# Mutating a minibinder against an Lrp/AsnC family regulator

The target is an Lrp/AsnC family transcriptional regulator from a Candidatus Bathyarchaeota archaeon.

Target sequence: MFKRFPPNRYEKGETVLDAYILINAKPGKVWKIAEDLLKVPKIDVAHVVTGQYDIIAHVKFEDMDALKKVLSRVQNIGGITRTQTAVSMVTKSKEPV

Starting binder sequence: MSESERIYRALSPSQRRQARRMGRAIARAINRRPGASPEERAEERARAWHIVVVSLRLGLADQ

Computed backbone of the complex, before any changes:
Amino acid sequence: MFKRFPPNRYEKGETVLDAYILINAKPGKVWKIAEDLLKVPKIDVAHVVTGQYDIIAHVKFEDMDALKKVLSRVQNIGGITRTQTAVSMVTKSKEPV
Amino acid sequence: MSESERIYRALSPSQRRQARRMGRAIARAINRRPGASPEERAEERARAWHIVVVSLRLGLADQ
């Protein structure tokens, strides 16, 4: 019986993708929303900020299904008035040869 | 020139303004993270900038 061995090379096929959710919130709700965001799986950091946005959430995820689940959970958090998501499309670089 | 710069230059003037707004907000958040080295912050800012310009180029930022 002959079986092909897997190649003995570095495998970098699993891509961890990043997204940022930029959030506006009702006055007085910003810190509670930030706390609730940290309960959502895949959210790495939630920053309370000043300026045009109130909270920046950083998401690490492996596929768009995971991101959709994160966005769905974020939508269930009371007090959010607007979200805007910056996400990279899945890009799996093949080595140019 | 970087891939992010090339994409940014292809954006419309309104998209470039939006990219700068989003990028500044995210960069401030990255700069405030405790425990990160200046080099780690710079790398994260560059990656975040790429994500912003790609999202705007592809029309994904409003999702």

All structures and binding effects described here are computed rather than measured.

## 1. Arg33 and Ala48

Computed for arginine 33 to alanine with alanine 48 to glutamate: far weaker binding than the starting design, which remains the reference (the best design so far). In the reference, loop residue Arg33 only grazes the target, while Ala48, in the binder's third helix, rests against target Tyr20. The variant cannot be placed reliably. A charged glutamate may fit poorly against that ring, but the two effects are not separated.

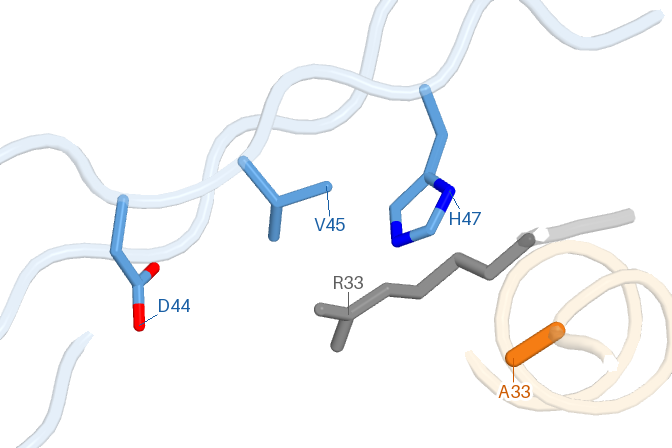
Arginine 33 to alanine, with the old side chain gray, the new one orange, and target Asp44, Val45 and His47 blue. Dashes in these pictures mark polar contacts in a single prediction; a bond that most other predictions lack is treated as absent in the text.

## 2. Met22, Arg33, Ile51 and Leu58

Together, methionine 22 to valine, arginine 33 to serine, isoleucine 51 to glycine and leucine 58 to glutamine are expected to weaken the complex greatly. Met22, in the binder's second helix, lies against target Leu22, Gln84 and Ala86, and Ile51, in the third, against target Asp18, Ala86 and Val87. The other two make marginal contact. No dependable binding mode emerges, perhaps because nonpolar surface is lost and glycine loosens the helix.

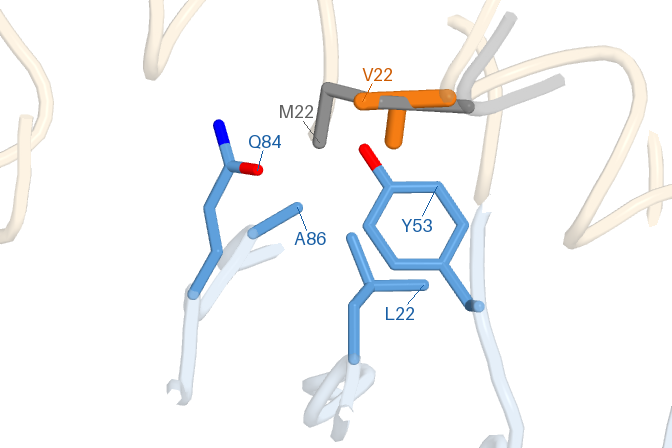
Methionine 22 to valine, with target Leu22, Tyr53, Gln84 and Ala86.

## 3. Met22

The predicted binding outcome for methionine 22 to glutamine is about a wash, and the reference stays. Glutamine keeps the contact with target Leu22 but not those with Gln84 and Ala86, and binder Gln18 loses its hydrogen bond to target Tyr53. These losses cost surprisingly little, possibly because glutamine preserves methionine's long, flexible shape.

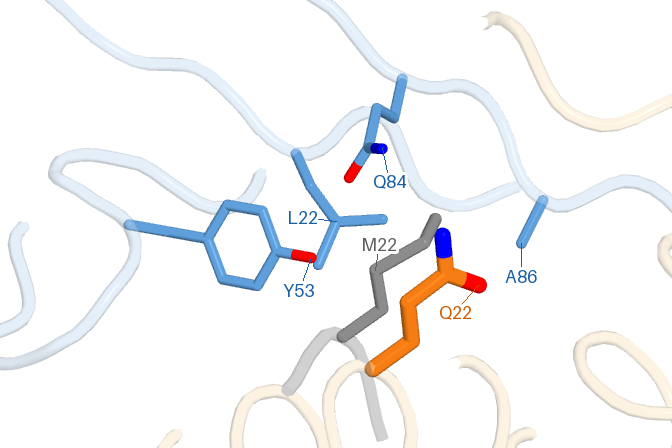
Methionine 22 to glutamine, with target Leu22, Tyr53, Gln84 and Ala86.

## 4. Ser55

Computed for serine 55 to phenylalanine: much weaker binding. Ser55, in the binder's third helix, sits against target Ala86 and hydrogen-bonds to the backbone of Val87. Phenylalanine has no hydroxyl for that bond and is probably too large to lie so near the target's main chain. The variant finds no convincing placement.

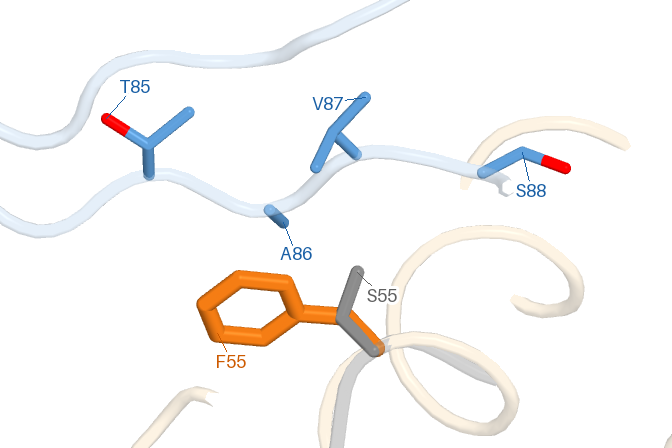
Serine 55 to phenylalanine, laid onto the reference pose, with target Thr85, Ala86, Val87 and Ser88.

## 5. Ala48 and Asp62

Alanine 48 to isoleucine with aspartate 62 to tyrosine is expected to weaken the complex severely. In the reference, Ala48 meets target Tyr20, and Asp62, in the binder's tail, brushes target Gln84. The variant's arrangement is uncertain. Crowding at Tyr20 would fit both glutamate and isoleucine at position 48, although each comes with another mutation.

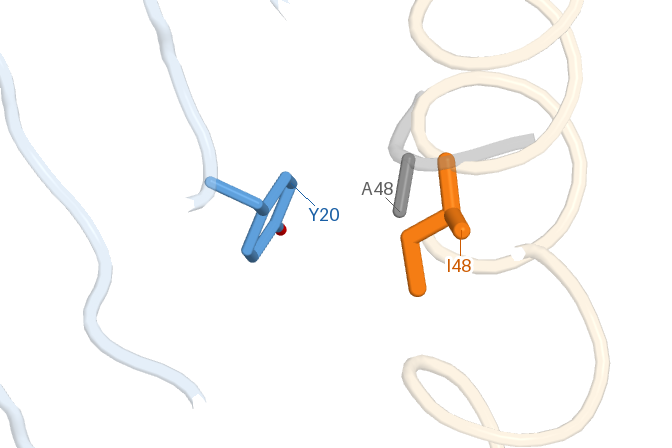
Alanine 48 to isoleucine, with target Tyr20.

## 6. Ile26

Against the reference, the modelled binding outcome for isoleucine 26 to leucine is a large loss. Ile26, in the binder's second helix, nestles against target Tyr20 and Leu22, whereas the leucine variant has no well-defined position. The two side chains are equal in size and similarly hydrophobic, so this patch appears sensitive to where the chain branches.

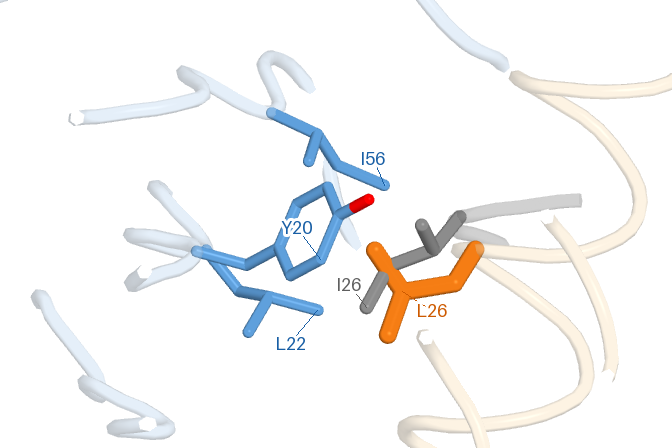
Isoleucine 26 to leucine, with target Tyr20, Leu22 and Ile56.

## 7. Glu43 and Ile51

Computed for glutamate 43 to arginine with isoleucine 51 to alanine: tighter binding, making this variant the reference. Position 43, in the third helix, has no lasting target contact in either form. Ala51 still touches target Ala86 and Val87 but leaves Asp18. Binder Glu44 gains a hydrogen bond to target Tyr20, while binder Met22 and Leu60 lose contact with target Ala86 and Met89, respectively. The smaller residue may let the helix settle differently, though the charge reversal could also contribute.

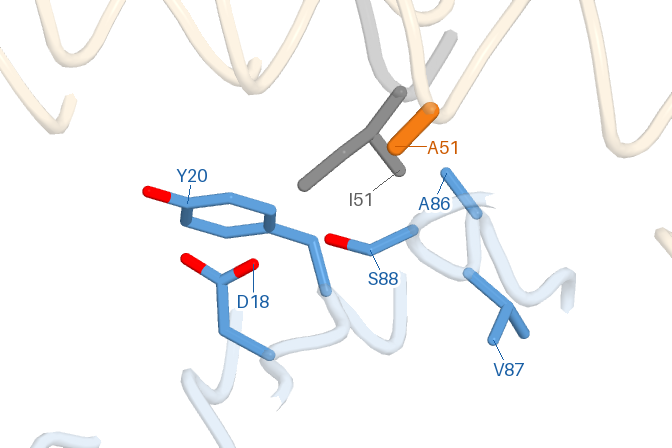
Isoleucine 51 to alanine, with target Asp18, Tyr20, Ala86, Val87 and Ser88.

## 8. Arg32, Glu44, Arg47 and Val54

Arginine 32 to threonine, glutamate 44 to proline, arginine 47 to valine and valine 54 to isoleucine are jointly expected to weaken the complex greatly. In the reference, Arg32 skims the target and Val54 leans on target Met89. The likelier causes are the other two mutations: valine cannot keep Arg47's salt bridge to target Asp18, and proline forfeits Glu44's bond to target Tyr20 and may distort the third helix. No trustworthy structure is available to check this.

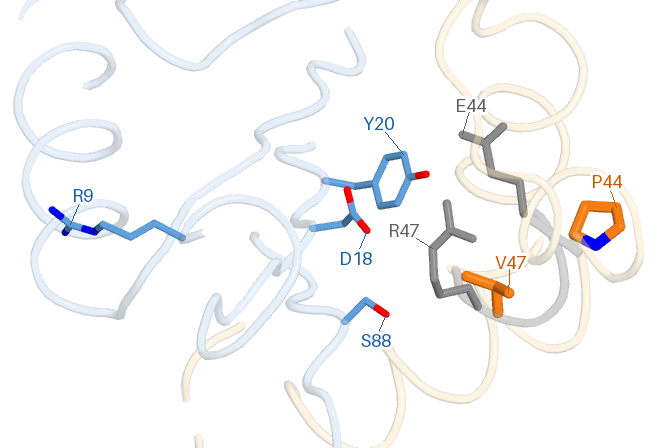
Arginine 47 to valine and glutamate 44 to proline, with target Arg9, Asp18, Tyr20 and Ser88.

## 9. Gln18, Ala25, Arg33 and His50

The predicted binding outcome for glutamine 18 to serine, alanine 25 to aspartate, arginine 33 to tyrosine and histidine 50 to arginine is a gain. All four pass into the reference.

Where Ala25, in the second helix, simply touches target Tyr53, Asp25 also meets Gly51 and hydrogen-bonds to the backbone of Gln52 and Tyr53. A carboxylate suits the exposed amide groups of such a loop. Tyr33 replaces arginine's glancing contacts with aromatic packing against target Phe2 and Phe5. Binder Glu44 gains a salt bridge to target Arg9, and binder Arg47 a hydrogen bond to target Ser88.

Ser18 gives up glutamine's bonds to target Tyr53 and Gln84, and position 50 still has no steady contact. Asp25 and Tyr33 are thus plausible contributors, but neither is isolated.

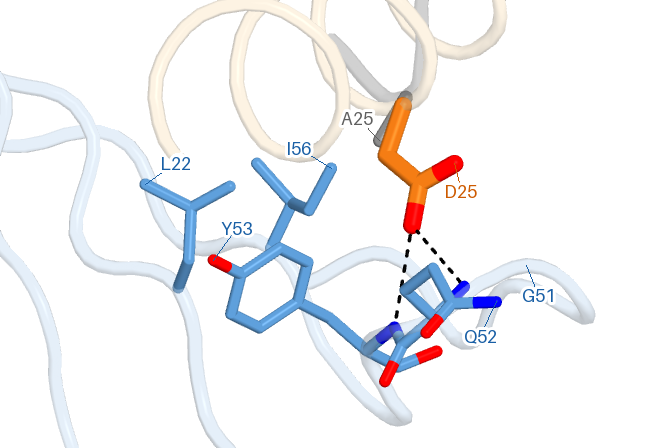
Alanine 25 to aspartate, with target Leu22, Gly51, Gln52, Tyr53 and Ile56.

## 10. Arg32 and Ser55

Computed for arginine 32 to glutamine with serine 55 to arginine: far weaker binding. Arg32 hardly reaches target His47 in the reference, whereas Ser55 bonds to the backbone of target Val87. The variant cannot be positioned with confidence. Bulk at position 55 is the stronger suspect, given the phenylalanine result.

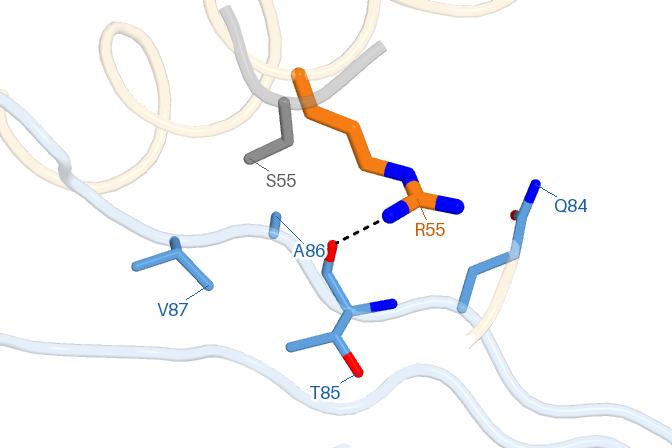
Serine 55 to arginine, with target Gln84, Thr85, Ala86 and Val87.

## 11. Ser55

Serine 55 to proline is expected to weaken the complex sharply, and no reliable structure results. Proline is compact, so size is probably not the only constraint. Like phenylalanine and arginine, it lacks the hydroxyl that serine offers to target Val87, and it may also disrupt the helix.

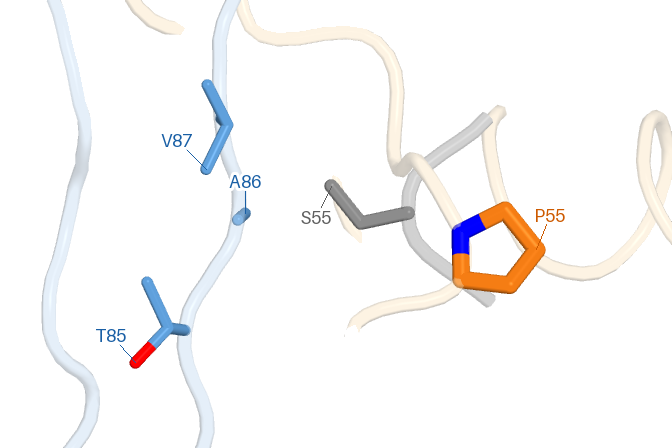
Serine 55 to proline, with target Thr85, Ala86 and Val87.

## 12. Ala48

The computed binding outcome for alanine 48 to leucine, relative to the reference, is a heavy loss. Alanine's methyl group lies against target Tyr20, while leucine leaves the binding mode unresolved. This single mutation supports what glutamate and isoleucine suggest: there seems to be room here for only a very small side chain.

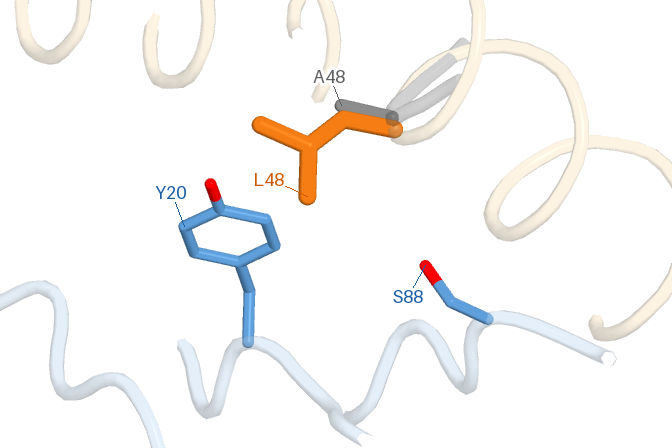
Alanine 48 to leucine, laid onto the reference pose, with target Tyr20 and Ser88.

## 13. Asp62

Computed for aspartate 62 to tyrosine: much weaker binding. In the current reference, Asp62 hydrogen-bonds to target Gln84, and a bulky ring may be unable to reproduce that short polar link. The variant has no credible placement. This mutation could therefore share responsibility for the result of variant 5.

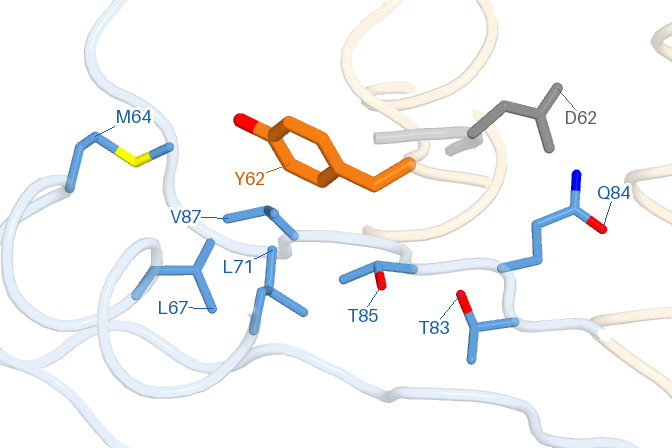
Aspartate 62 to tyrosine, with target residues including Met64, Leu67, Leu71 and Gln84.

## 14. Ile26 and Glu44

Isoleucine 26 to glycine with glutamate 44 to phenylalanine is expected to weaken the complex greatly, and the binder adopts a different pose. Ile26's packing against target Tyr20 and Leu22 gives way to faint contact with Met89 and Val90. Phe44 finds no steady partner, whereas Glu44 engages target Arg9 and Tyr20. Removing the negative charge near target Asp18 apparently cannot offset these combined losses.

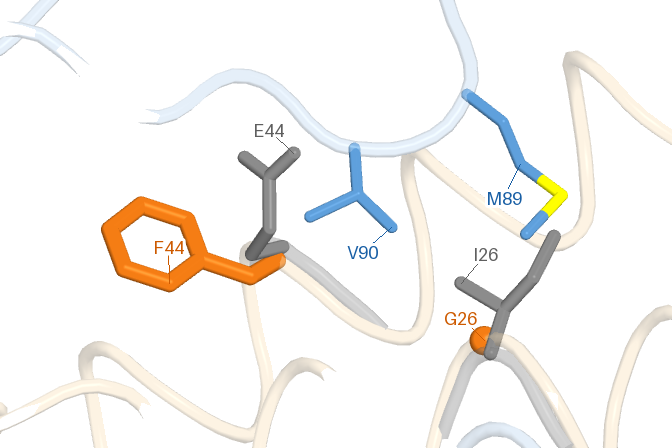
Isoleucine 26 to glycine and glutamate 44 to phenylalanine, with the old binder laid onto the new pose beside target Met89 and Val90.

## 15. Met22 and Leu60

For methionine 22 to leucine with leucine 60 to phenylalanine, the predicted binding outcome is a large loss. In the reference, Met22 fits among target Leu22, Tyr53 and Gln84, and Leu60, in the tail, just reaches target Thr85. The variant's geometry is too uncertain to show which mutation matters more.

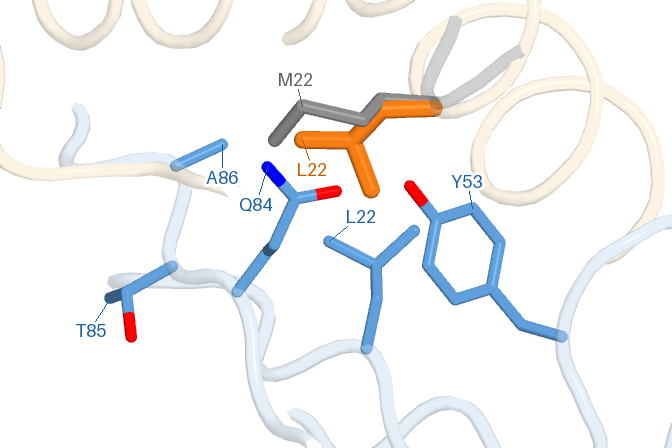
Methionine 22 to leucine, laid onto the reference pose, with target Leu22, Tyr53, Gln84, Thr85 and Ala86.

## 16. Leu60

Computed for leucine 60 to phenylalanine alone: weaker binding. The ring reaches target Met64, Leu67, Thr85 and Val87, much more than leucine does, so the contacts do not explain the result. The loss is milder than in variant 15, implying that leucine at binder position 22 adds harm there, perhaps because it branches closer to the backbone than the tolerated glutamine.

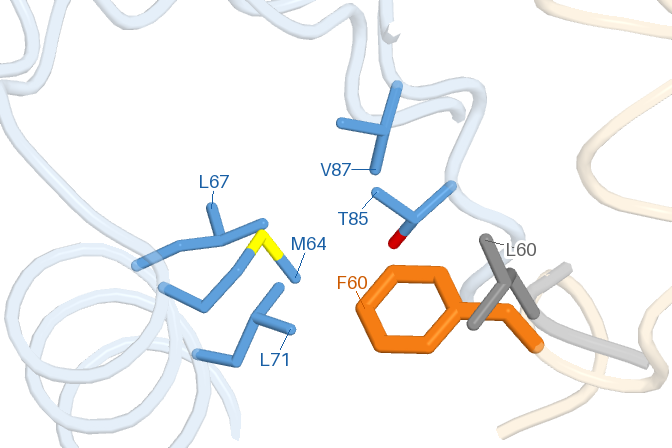
Leucine 60 to phenylalanine, with target Met64, Leu67, Leu71, Thr85 and Val87.

## 17. Ala29

Alanine 29 to valine is expected to strengthen the complex, and this variant becomes the reference. Ala29, in the second helix, scarcely meets target His47 and Ile56. Valine sits against both, apparently filling spare room with its extra methyl groups. Binder Tyr33 gains a hydrogen bond to target His47 and binder Met22 regains target Ala86, although binder Ala51 loses contact with target Val87 and Ser88.

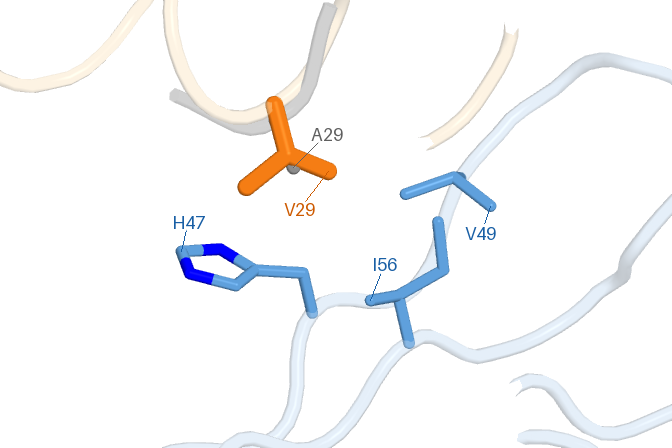
Alanine 29 to valine, with target His47, Val49 and Ile56.

## 18. Arg47

The modelled binding outcome for arginine 47 to tyrosine, compared with the new reference, is a loss. Tyrosine lies against target Arg9 and Ser88 but lacks arginine's salt bridge to Asp18 and hydrogen bond to Ser88. Binder Ala36 also parts from target Phe5. Arginine's polar interactions seem to outweigh any repulsion from target Arg9.

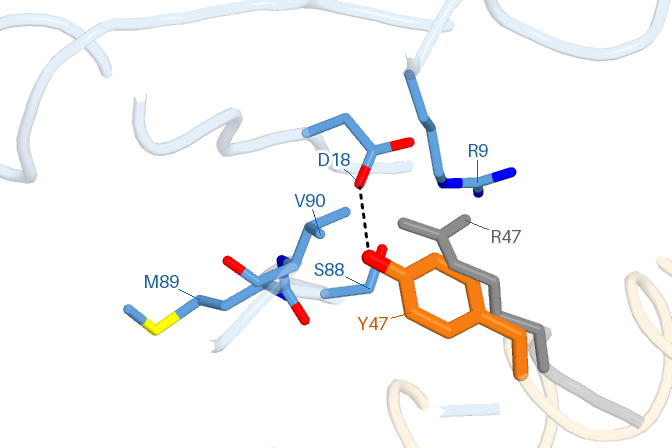
Arginine 47 to tyrosine, with target Arg9, Asp18, Ser88, Met89 and Val90.

## What the predictions favor

Variant 17 is the best design overall, with a confidently modelled interface and far better predicted binding than the start. It carries Ser18, Asp25, Val29, Tyr33, Arg43, Arg50 and Ala51.

Final binder sequence: MSESERIYRALSPSQRRSARRMGRDIARVINRYPGASPEERARERARAWRAVVVSLRLGLADQ

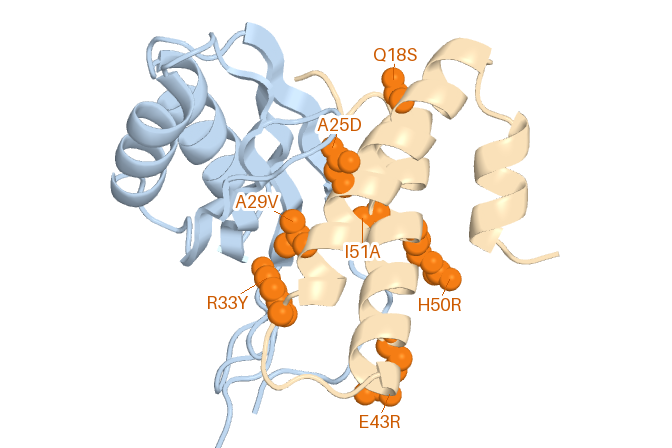
The whole final complex, with the target pale blue, the binder pale orange and side chains that differ from the start as orange spheres.

Along the binder's second helix, the predictions favor closely matched shapes: flexible methionine or glutamine at 22, isoleucine at 26 against target Tyr20 and Leu22, and valine at 29 against target His47 and Ile56. Aspartate at 25 bonds to the backbone of target Gln52 and Tyr53, and tyrosine at loop position 33 meets target Phe5 and His47, though these two are supported only as part of a group.

Along the third helix, they favor complementary charges, with Glu44 paired to target Arg9 and Arg47 to target Asp18, followed by small residues: alanine at 48, probably alanine at 51, and serine at 55 for its bond to the target backbone. In the tail, they favor keeping Asp62 bonded to target Gln84, beside the backbone pairing of binder Ala61 with target Thr85.

They disfavor bulk at 48 or 55, proline at 55, leucine at 26 and probably at 22, and the aromatic replacements tried at 47, 60 and 62. Modest enlargement improves predicted binding where there appears to be a gap, as at 29, but position 60 shows that more contact alone is no guarantee.